# Recognizing the Catalytic Subunit of Molybdopterin Synthase: A Minibinder Case Study

The target is the catalytic subunit of molybdopterin synthase from *Thermosulfidibacter takaii*, and the binder is a 64-residue minibinder.

Target sequence: MITSVDRLIQEVTHSSDLDNLGMILIHKGIVRGKSRSGESIKALEVRCDPEKIEELEQQFSTHPGIEFVKVIVNTGKLQVGDEIMSIVVAGRFREDVIPTFQKLLELVKQNIEEKEIT

Starting binder sequence: GEEEAEELAEELQELLEESADPDFRDILIAYDFYLGEDGRPRVLVFENDGDPENNEARLVAVYQ

Predicted structure:
Amino acid sequence: MITSVDRLIQEVTHSSDLDNLGMILIHKGIVRGKSRSGESIKALEVRCDPEKIEELEQQFSTHPGIEFVKVIVNTGKLQVGDEIMSIVVAGRFREDVIPTFQKLLELVKQNIEEKEIT
Amino acid sequence: GEEEAEELAEELQELLEESADPDFRDILIAYDFYLGEDGRPRVLVFENDGDPENNEARLVAVYQ
Repeated sequence: MITSVDRLIQEVTHSSDLDNLGMILIHKGIVRGKSRSGESIKALEVRCDPEKIEELEQQFSTHPGIEFVKVIVNTGKLQVGDEIMSIVVAGRFREDVIPTFQKLLELVKQNIEEKEIT
Repeated sequence: GEEEAEELAEELQELLEESADPDFRDILIAYDFYLGEDGRPRVLVFENDGDPENNEARLVAVYQ
């Protein structure tokens, strides 16, 4: 486990205007022991383009009502139960945060290449 | 209140279902902050545990 939820929350509250902080939404992607097809997985090899991830983080930080965005992707050979990624979006209202978070999550996952190791 | 918490849990559950990934166990945690009329901060905390058999967002804590 690489990223602490408590630490992420501290980063948000330290960097944000608390009057504009109505929601913090955090996603963690974790290596599964079985794929959706039921195939057993021992490890996952993960790759991403770090420049693209930084671009997404910066782009989504400027969305209306958003106070903080952080995207972490862990690359290399990951074991079952290891964190693949963490995404944090914080902002003033759930109506701003949830749609922004959903789109960001979709794009980040599209930029992650993974290979199951059995 | 409880109605607001249930609405948030439903929204988060829809997000989880639309974001599902075949190779990821997806954990979602939400903190919903507001100030009461007395000016004291309050927070609702929601999460799912990413277990495919129990993948439902639910209220896990209320702080005052």

Every structure here, and every gain, loss or tie, is a computed estimate; nothing has been measured.

The site on the target combines three surfaces. An edge of β-strand, running from Gly22 to Ile30, offers its backbone for pairing. Beside it lies a greasy patch built from Val5, Ile9, Ile98, Phe101 and Leu105. Around these sit charged groups: Arg32, Arg36, Arg94 and Lys109 are positive, while Glu114 and Glu116 are negative.

The starting binder meets this site with a helix and a strand. On the helix, Leu8, Glu11, Leu15, Glu18 and Ser19 face the target. On the strand, binder residues 25, 27, 29 and 31 pair with the target's edge through their backbones, while Leu28 reaches Phe101. The loop between helix and strand places Phe24 against Ile84, Met85 and Lys109. Each mutant below alters the best design so far and replaces it only if its prediction is stronger.

## 1. Pro22Arg, Leu28Arg, Tyr31Asn

This mutant changes three binder residues. Pro22, in the loop, packs against the target's Arg36. Leu28, on the strand, covers Phe101. Tyr31, further along the strand, lies on Val5, Ile9 and Ile24 and pairs with Ile24 through its backbone.

Predicted binding is far weaker, and the starting design stays in place. The model finds no dependable placement for the mutant, so there are no new contacts to read. A likely factor is polarity: two of the edits put charged or polar groups where oily side chains met an oily surface. The three effects cannot be separated.

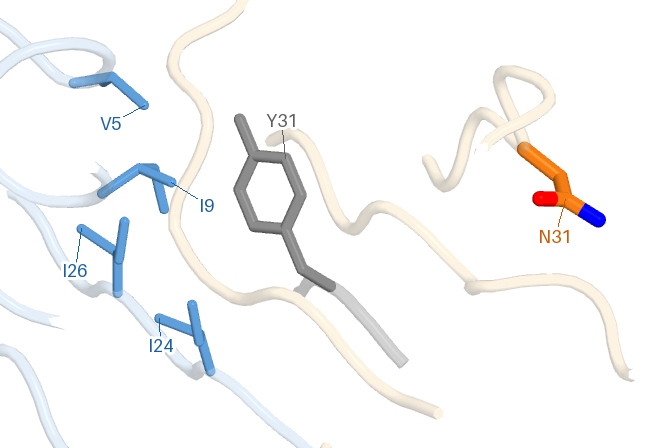
Close-up of Tyr31Asn laid onto the earlier design's pose, with the old side chain gray, the new one orange, and the target's Val5, Ile9, Ile24 and Ile26 blue. Here and below, any dashes link polar atoms that lie close in one sampled model; the description keeps to bonds found in a majority of the models.

## 2. Glu18Thr, Tyr31Ser, Phe33Met

Here the binder's Glu18, on the helix, hydrogen-bonds to the target's Gln102. Tyr31 is again the aromatic residue over Val5, Ile9 and Ile24. Phe33, just past the strand, packs on Gly22 and Ile24 and pairs with Gly22 through its backbone.

The mutant is much less likely to bind, by the model, and is set aside. Once more the predicted complex is too uncertain to yield contacts. Serine is small and polar, so losing the broad ring at position 31 may contribute, but the other two edits could matter as much.

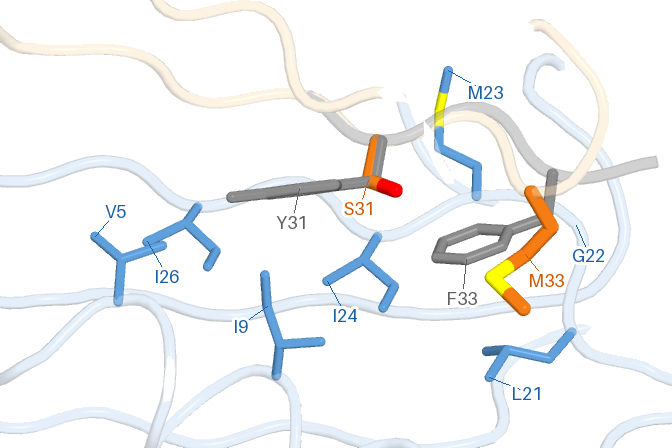
Close-up of Tyr31Ser and Phe33Met, with the target's Val5, Ile9, Leu21, Gly22, Met23, Ile24 and Ile26.

## 3. Leu28Tyr

A single edit replaces the binder's Leu28, whose side chain rests on the target's Phe101, with a larger aromatic residue.

Predicted binding is essentially unchanged, so the starting design remains the best. Tyr28 still covers Phe101 and spreads onto His27 and Leu105. Elsewhere, the binder's Asp21 forms a salt bridge with Arg36, while Ser19 leaves Leu105 and Pro22 leaves Arg36. The wider contact is probably offset by these losses; in any case, an aromatic ring seems compatible with this greasy spot.

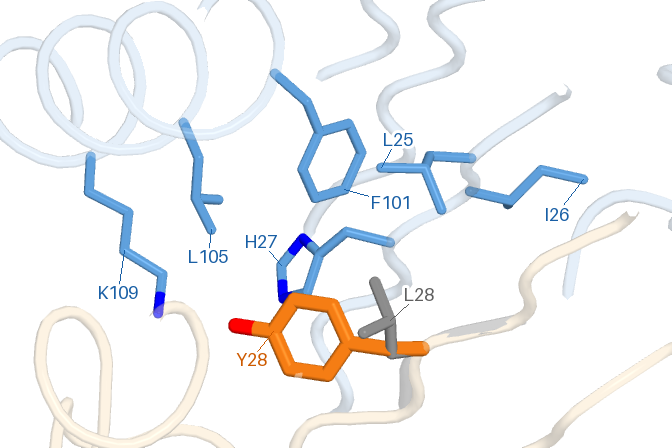
Close-up of Leu28Tyr, with the target's Leu25, Ile26, His27, Phe101, Leu105 and Lys109.

## 4. Asp26Glu

The binder's Asp26, on the strand, hydrogen-bonds to and packs on the target's His27, and forms a salt bridge with Lys109. The edit keeps the negative charge and lengthens the side chain by one carbon.

The modelled interface improves greatly, and Asp26Glu is carried forward. Glu26 makes the same contacts as its predecessor. What differs lies elsewhere: Leu12 now packs on Leu25 and Ile98, and Phe33 reaches Leu21. The extra length may let the acid meet its partners while the helix sits closer to the greasy patch, but the contacts alone do not account for so large a gain.

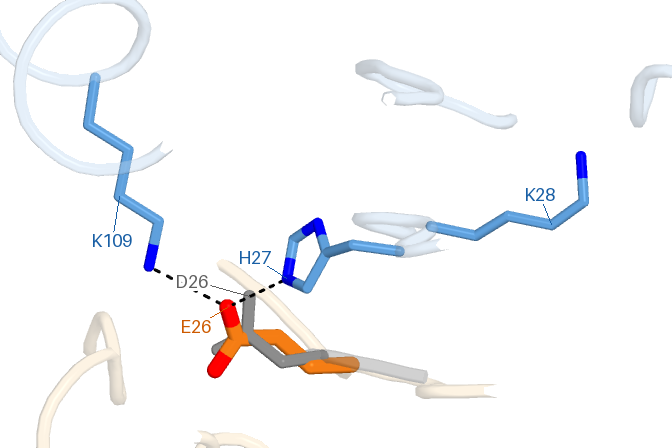
Close-up of Asp26Glu, with the target's His27, Lys28 and Lys109.

## 5. Glu11Arg, Asp23Arg, Phe33Tyr

The binder's Glu11, on the helix, packs on the target's Ile98. Asp23, in the loop, lies against Glu114 with Glu116 nearby, a meeting of like charges. Phe33 packs on Leu21, Gly22 and Ile24.

This mutant is expected to be a stronger binder, and all three edits join the best design so far. Arg11 keeps Ile98 and adds a hydrogen bond to Gln102. Arg23 still packs on Glu114, and its side chain now hydrogen-bonds to the backbone of Lys109 and Ile112. Tyr33 repeats the contacts of phenylalanine. Replacing a negative charge with a positive one beside Glu114 and Glu116 is a plausible source of the gain, though no mutant tests it alone.

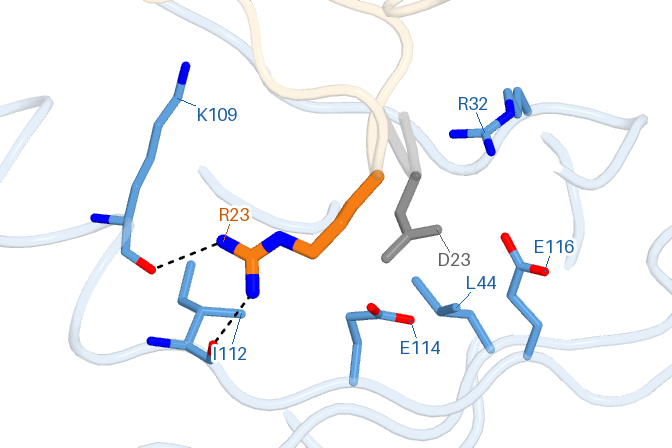
Close-up of Asp23Arg, with the target's Arg32, Leu44, Lys109, Ile112, Glu114 and Glu116.

## 6. Arg23Ile, Arg25Gln, Asp49Asn

Two of these edits remove a positive charge from the binder. Arg23 packs on Glu114 and hydrogen-bonds to the backbone of Lys109 and Ile112. Arg25, at the start of the strand, packs on Ile30 and pairs with it through the backbone. Asp49, in a distant loop, makes only slight contact with Arg32.

A large predicted loss follows, and the mutant is dropped. Ile23 packs on Leu44, Glu114 and Glu116 but loses the hydrogen bonds. Gln25 keeps its contacts with Ile30, while Asn49 has no lasting contact. An oily side chain beside two acids is probably a poor exchange for arginine, although the edits were made together.

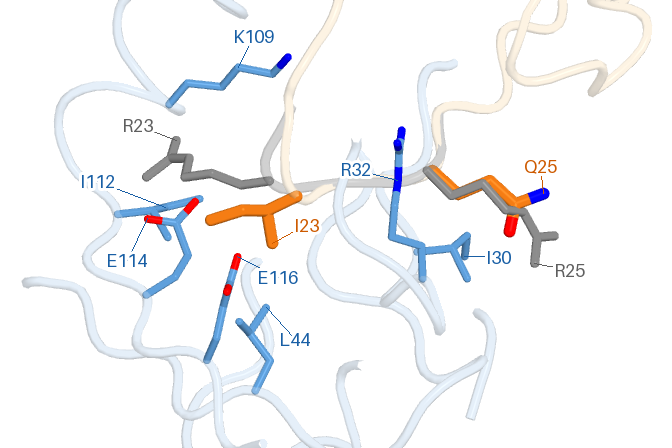
Close-up of Arg23Ile and Arg25Gln, with the target's Ile30, Arg32, Leu44, Lys109, Ile112, Glu114 and Glu116.

## 7. Phe24His, Glu26Gln, Leu28Glu

The binder's Phe24 fills a space between Ile84, Met85, Lys109 and Ile112. Glu26 holds His27 and Lys109. Leu28 covers Phe101.

The modelled interface deteriorates sharply, and the best design so far is kept. No trustworthy arrangement emerges from the prediction. Together the edits make two oily positions more polar and remove the charge that pairs with Lys109, all of which could plausibly hurt; their shares are unknown.

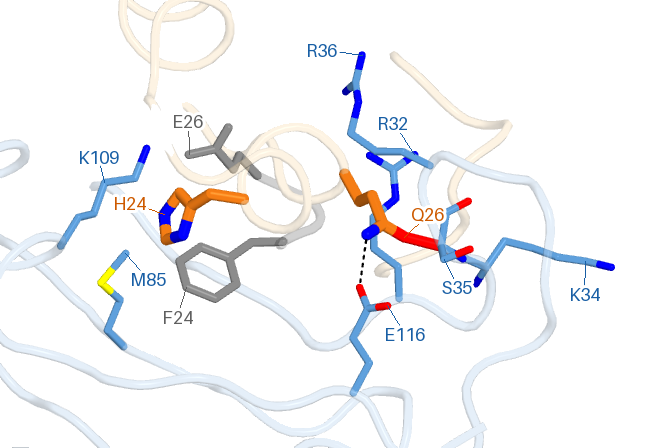
Close-up of Phe24His and Glu26Gln, with the target's Arg32, Lys34, Ser35, Arg36, Met85, Lys109 and Glu116.

## 8. Tyr31Phe

This edit removes only the hydroxyl from the binder's Tyr31, which packs on Val5, Ile9 and Ile24.

By the model, the mutant is no more and no less likely to bind, so Tyr31 stays. Phe31 retains all three packing contacts and the backbone pairing with Ile24. Elsewhere, Leu8 loses its contact with Arg94. The ring appears to do the useful work here, with the hydroxyl adding little.

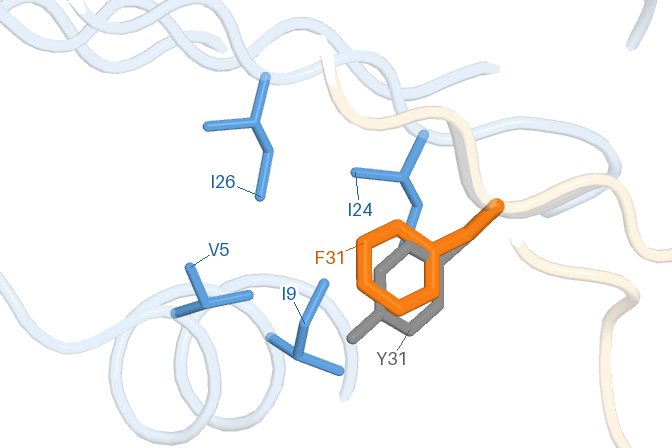
Close-up of Tyr31Phe, with the target's Val5, Ile9, Ile24 and Ile26.

## 9. Leu28Lys

The binder's Leu28, packed on the target's Phe101, becomes a long side chain with a positive charge.

This mutant is expected to be a far weaker binder, and leucine is retained. The model no longer gives a reliable pose. Because nothing else changes, the loss belongs to this edit, and the likely reason is the cost of placing a charge against an oily aromatic surface.

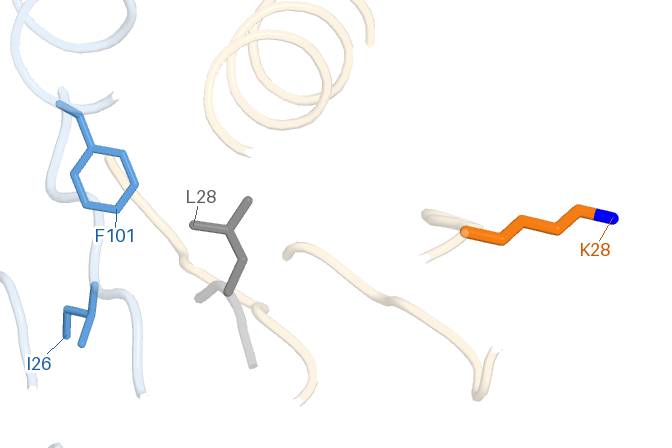
Close-up of Leu28Lys laid onto the earlier design's pose, with the target's Ile26 and Phe101.

## 10. Leu28Met

The same binder position now receives methionine, which is flexible and uncharged, in place of the leucine on Phe101.

Predicted binding holds level, and leucine again remains. Met28 still packs on Phe101, and Leu15 on the helix gains contact with Ile98. One oily side chain seems able to stand in for another here.

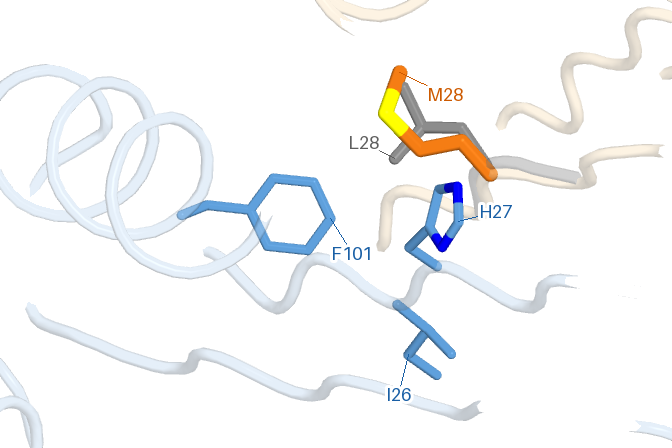
Close-up of Leu28Met, with the target's Ile26, His27 and Phe101.

## 11. Glu18Asp

The binder's Glu18 hydrogen-bonds to the target's Gln102 from the helix. Aspartate keeps the charge but is one carbon shorter.

There is no real change in predicted binding, and Glu18 stays. Asp18 makes only passing contact with Gln102, probably because it is shorter. The hydrogen bond therefore seems to contribute little to the prediction.

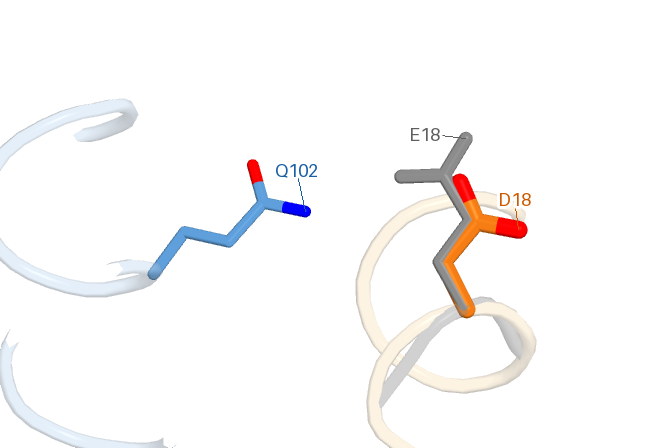
Close-up of Glu18Asp, with the target's Gln102.

## 12. Pro22Glu, Arg25Pro, Tyr34Asn

The binder's Pro22 packs on Arg36 and makes a backbone hydrogen bond to Arg32. Arg25 pairs with Ile30 and packs on it. Tyr34, after the strand, packs on Gly22, Arg92, Phe93 and Arg94, and its side chain hydrogen-bonds to the backbone of Arg92.

The modelled interface neither improves nor deteriorates, and none of the edits is adopted. Glu22 and Asn34 keep only faint contact with the target. Pro25 still pairs with Ile30 and also packs on Arg32. The contacts do not explain why losing so much around Tyr34 costs so little; one edit may be compensating for another.

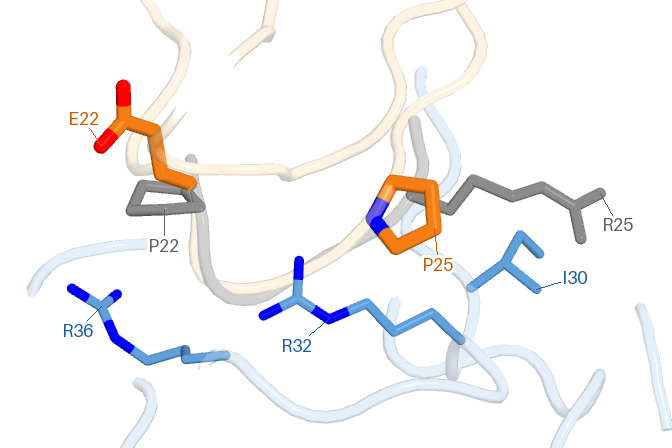
Close-up of Arg25Pro and Pro22Glu, with the target's Ile30, Arg32 and Arg36.

## 13. Tyr34Trp

The binder's Tyr34, with its contacts to Gly22, Arg92, Phe93 and Arg94, is exchanged for a larger aromatic residue.

The prediction barely moves, so tyrosine is kept. Trp34 reproduces every contact, including the side-chain hydrogen bond to the backbone of Arg92. Since the contacts are the same, the extra size probably brings nothing new.

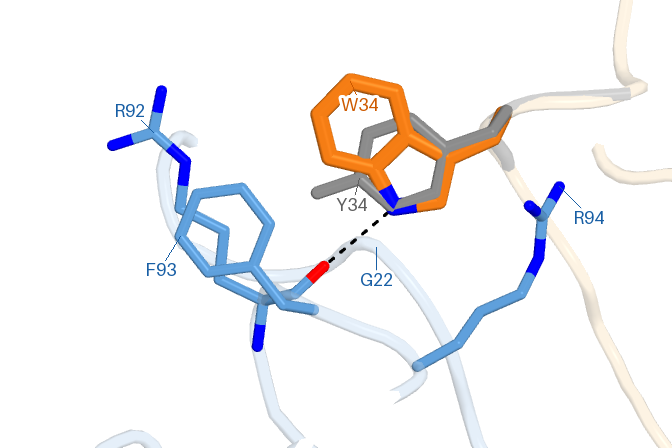
Close-up of Tyr34Trp, with the target's Gly22, Arg92, Phe93 and Arg94.

## 14. Ile27Phe, Leu28Tyr, Ala30Glu

All three edits fall on the binder's strand. Ile27 packs on Ile30 and pairs with Lys28 through its backbone. Leu28 covers Phe101. Ala30 lies lightly against Ile24 and Leu25.

Predicted binding is far weaker, and the strand is left as it was. The pose is too uncertain to supply contacts. Leu28Tyr was neutral by itself in the starting design, so suspicion shifts to the bulk at 27, the charge at 30, or the combination.

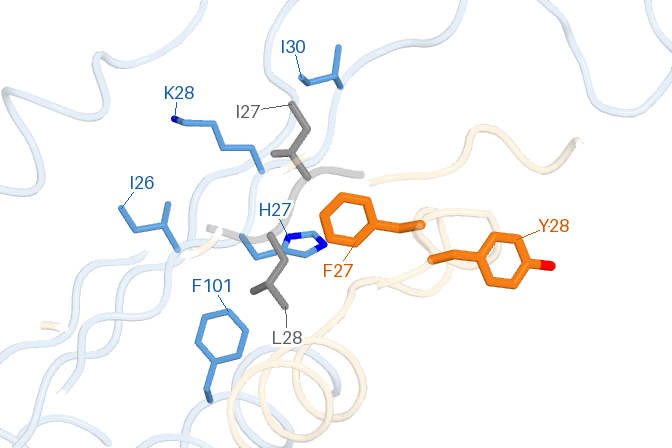
Close-up of Ile27Phe and Leu28Tyr laid onto the earlier design's pose, with the target's Ile26, His27, Lys28, Ile30 and Phe101.

## 15. Asp21Phe

The binder's Asp21, in the loop, packs on the target's Lys109. The edit trades its negative charge for an aromatic ring.

The mutant comes out even with the best design so far, which is unchanged. Phe21 also packs on Lys109. Nearby, Arg23 gives up its hydrogen bonds to the backbone of Lys109 and Ile112, forms a salt bridge with Glu114, and comes close to the like-charged Arg36. These exchanges may roughly cancel.

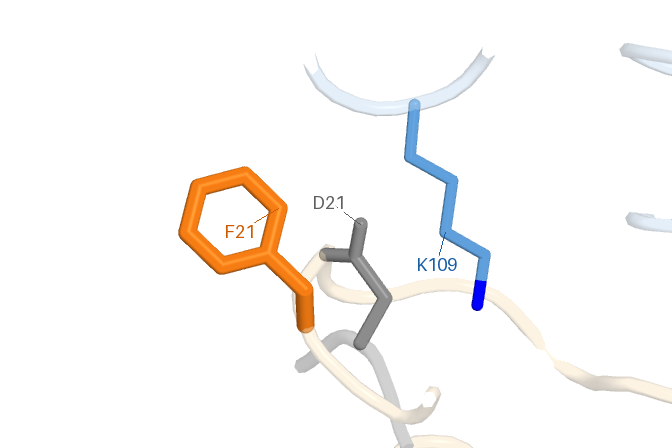
Close-up of Asp21Phe, with the target's Lys109.

## 16. Ile27Leu

The binder's Ile27 packs on the target's Ile30 and pairs with Lys28. Leucine has the same size and oily character but a different shape.

The model sees no meaningful difference, and isoleucine stays. Leu27 keeps both contacts, while Pro22 loses Arg36 and Tyr33 loses Leu21. Similar size and polarity probably explain the tie.

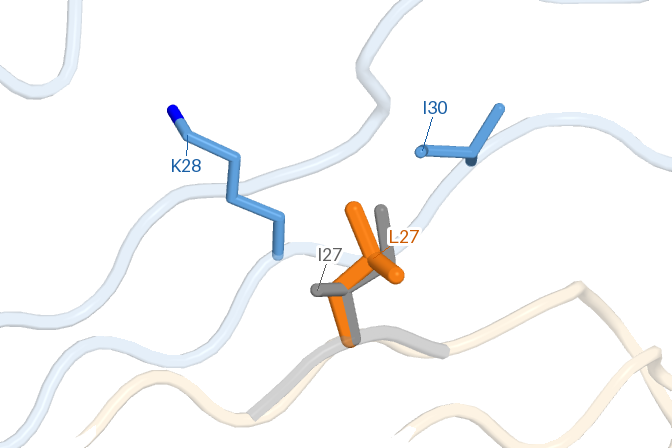
Close-up of Ile27Leu, with the target's Lys28 and Ile30.

## 17. Asp21Ala, Phe24Leu, Tyr33Phe

The binder's Asp21 packs on Lys109. Phe24 touches Ile84, Met85, Lys109 and Ile112. Tyr33 packs on Leu21, Gly22 and Ile24, and this edit returns it to the starting residue.

The mutant is much less likely to bind, by the model, and is rejected. Leu24 keeps only Ile84, Ala21 hardly meets Lys109, and Phe33 exchanges Leu21 for Met23. Arg23 also loses its hydrogen bonds to the target's backbone. The smaller side chain at 24 probably leaves space unfilled, but the edits are not separated.

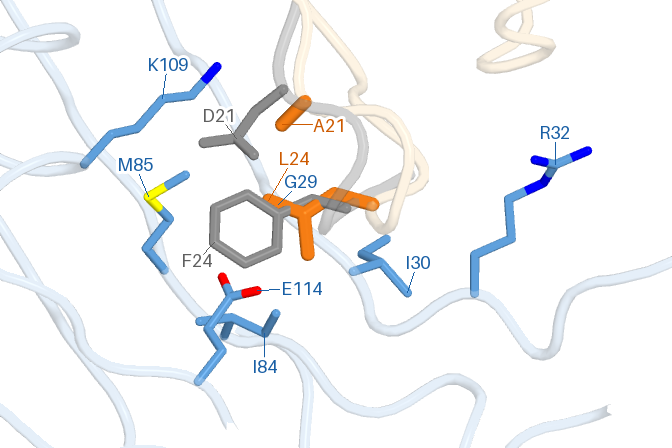
Close-up of Phe24Leu and Asp21Ala, with the target's Gly29, Ile30, Arg32, Ile84, Met85, Lys109 and Glu114.

## 18. Ala30Pro

The binder's Ala30, in the middle of the strand, makes light contact with the target's Ile24 and Leu25. Proline brings a rigid ring.

A predicted loss results, plain but not extreme, and alanine is kept. Pro30 packs on Leu25, yet Glu4 loses its salt bridge with Arg94, Ser19 leaves Leu105, and Tyr33 leaves Leu21. Proline's rigidity may suit this strand position poorly, with the effects felt at a distance.

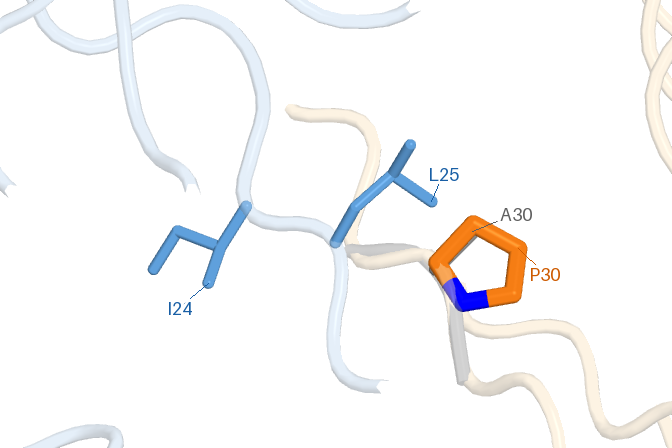
Close-up of Ala30Pro, with the target's Ile24 and Leu25.

## 19. Leu8Gly, Phe24Met, Ala30Glu

The binder's Leu8, on the helix, packs on Met23 and Arg94. Phe24 fills the space near Ile84, Met85, Lys109 and Ile112. Ala30 lies lightly on Ile24 and Leu25.

This mutant is expected to be a weaker binder, and the best design so far stands. Gly8 retains only a backbone hydrogen bond to Arg94. Met24 reaches Gly29, Ile84 and Met85 but not Lys109 or Ile112. Glu30 gains a salt bridge with Arg94, while Glu4 loses its own. The lost oily contact at 8 and 24 probably outweighs the new charge pair, though the contacts cannot divide the blame.

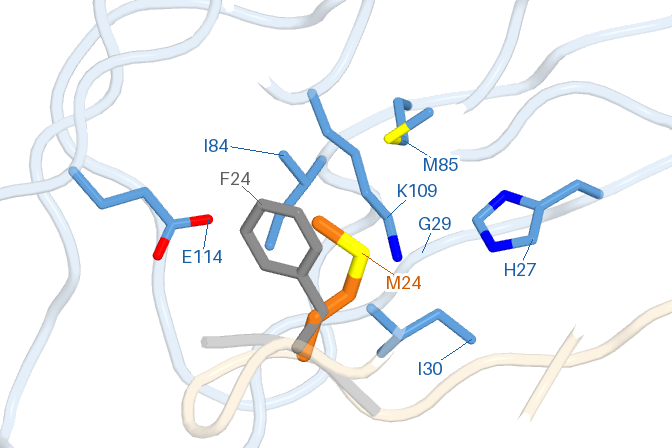
Close-up of Phe24Met, with the target's His27, Gly29, Ile30, Ile84, Met85, Lys109 and Glu114.

## The final design

The overall best is the mutant from section 5. It carries Asp26Glu, Glu11Arg, Asp23Arg and Phe33Tyr, and its predicted binding is far stronger than that of the starting design.

Final binder sequence: GEEEAEELAERLQELLEESADPRFREILIAYDYYLGEDGRPRVLVFENDGDPENNEARLVAVYQ

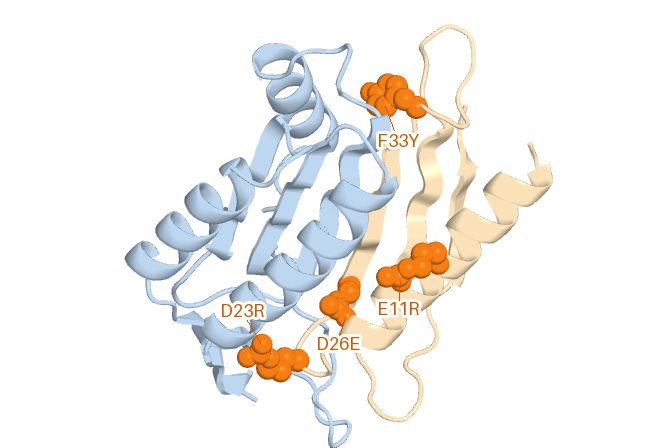
The whole final complex, with the target pale blue, the binder pale orange, and the side chains that differ from the start shown as orange spheres.

## What this target wants from a binder

The predictions favor a strand that pairs with the target's edge and a helix that covers its greasy patch. At binder position 28, over Phe101, the side chain should be oily or aromatic: leucine, methionine and tyrosine are equivalent when tried alone, whereas lysine alone is very costly. Position 31, over Val5, Ile9 and Ile24, accepts tyrosine or phenylalanine; the small polar replacements appear only in losing groups. Position 27 takes isoleucine or leucine equally well.

Position 24 seems to need phenylalanine. Histidine, leucine and methionine each accompany a loss, though never alone. Position 30 is best left as alanine, since proline by itself weakens the prediction and glutamate appears only in losing groups.

Charge should complement the target. Glutamate at 26, facing His27 and Lys109, has the clearest support, because it beats aspartate in a direct comparison. Arginine at 23, near Glu114 and Glu116, is favored with less certainty, since its arrival and its removal both came with other edits.

Positions 18, 21 and 34 look more forgiving: several changes there leave the prediction level. The main things to avoid are a charge against Phe101, a negative charge beside the target's two acids, and a rigid or charged residue in the middle of the strand. The first rests on a single edit; the second, and the charge in the strand, rest on grouped edits and remain tentative.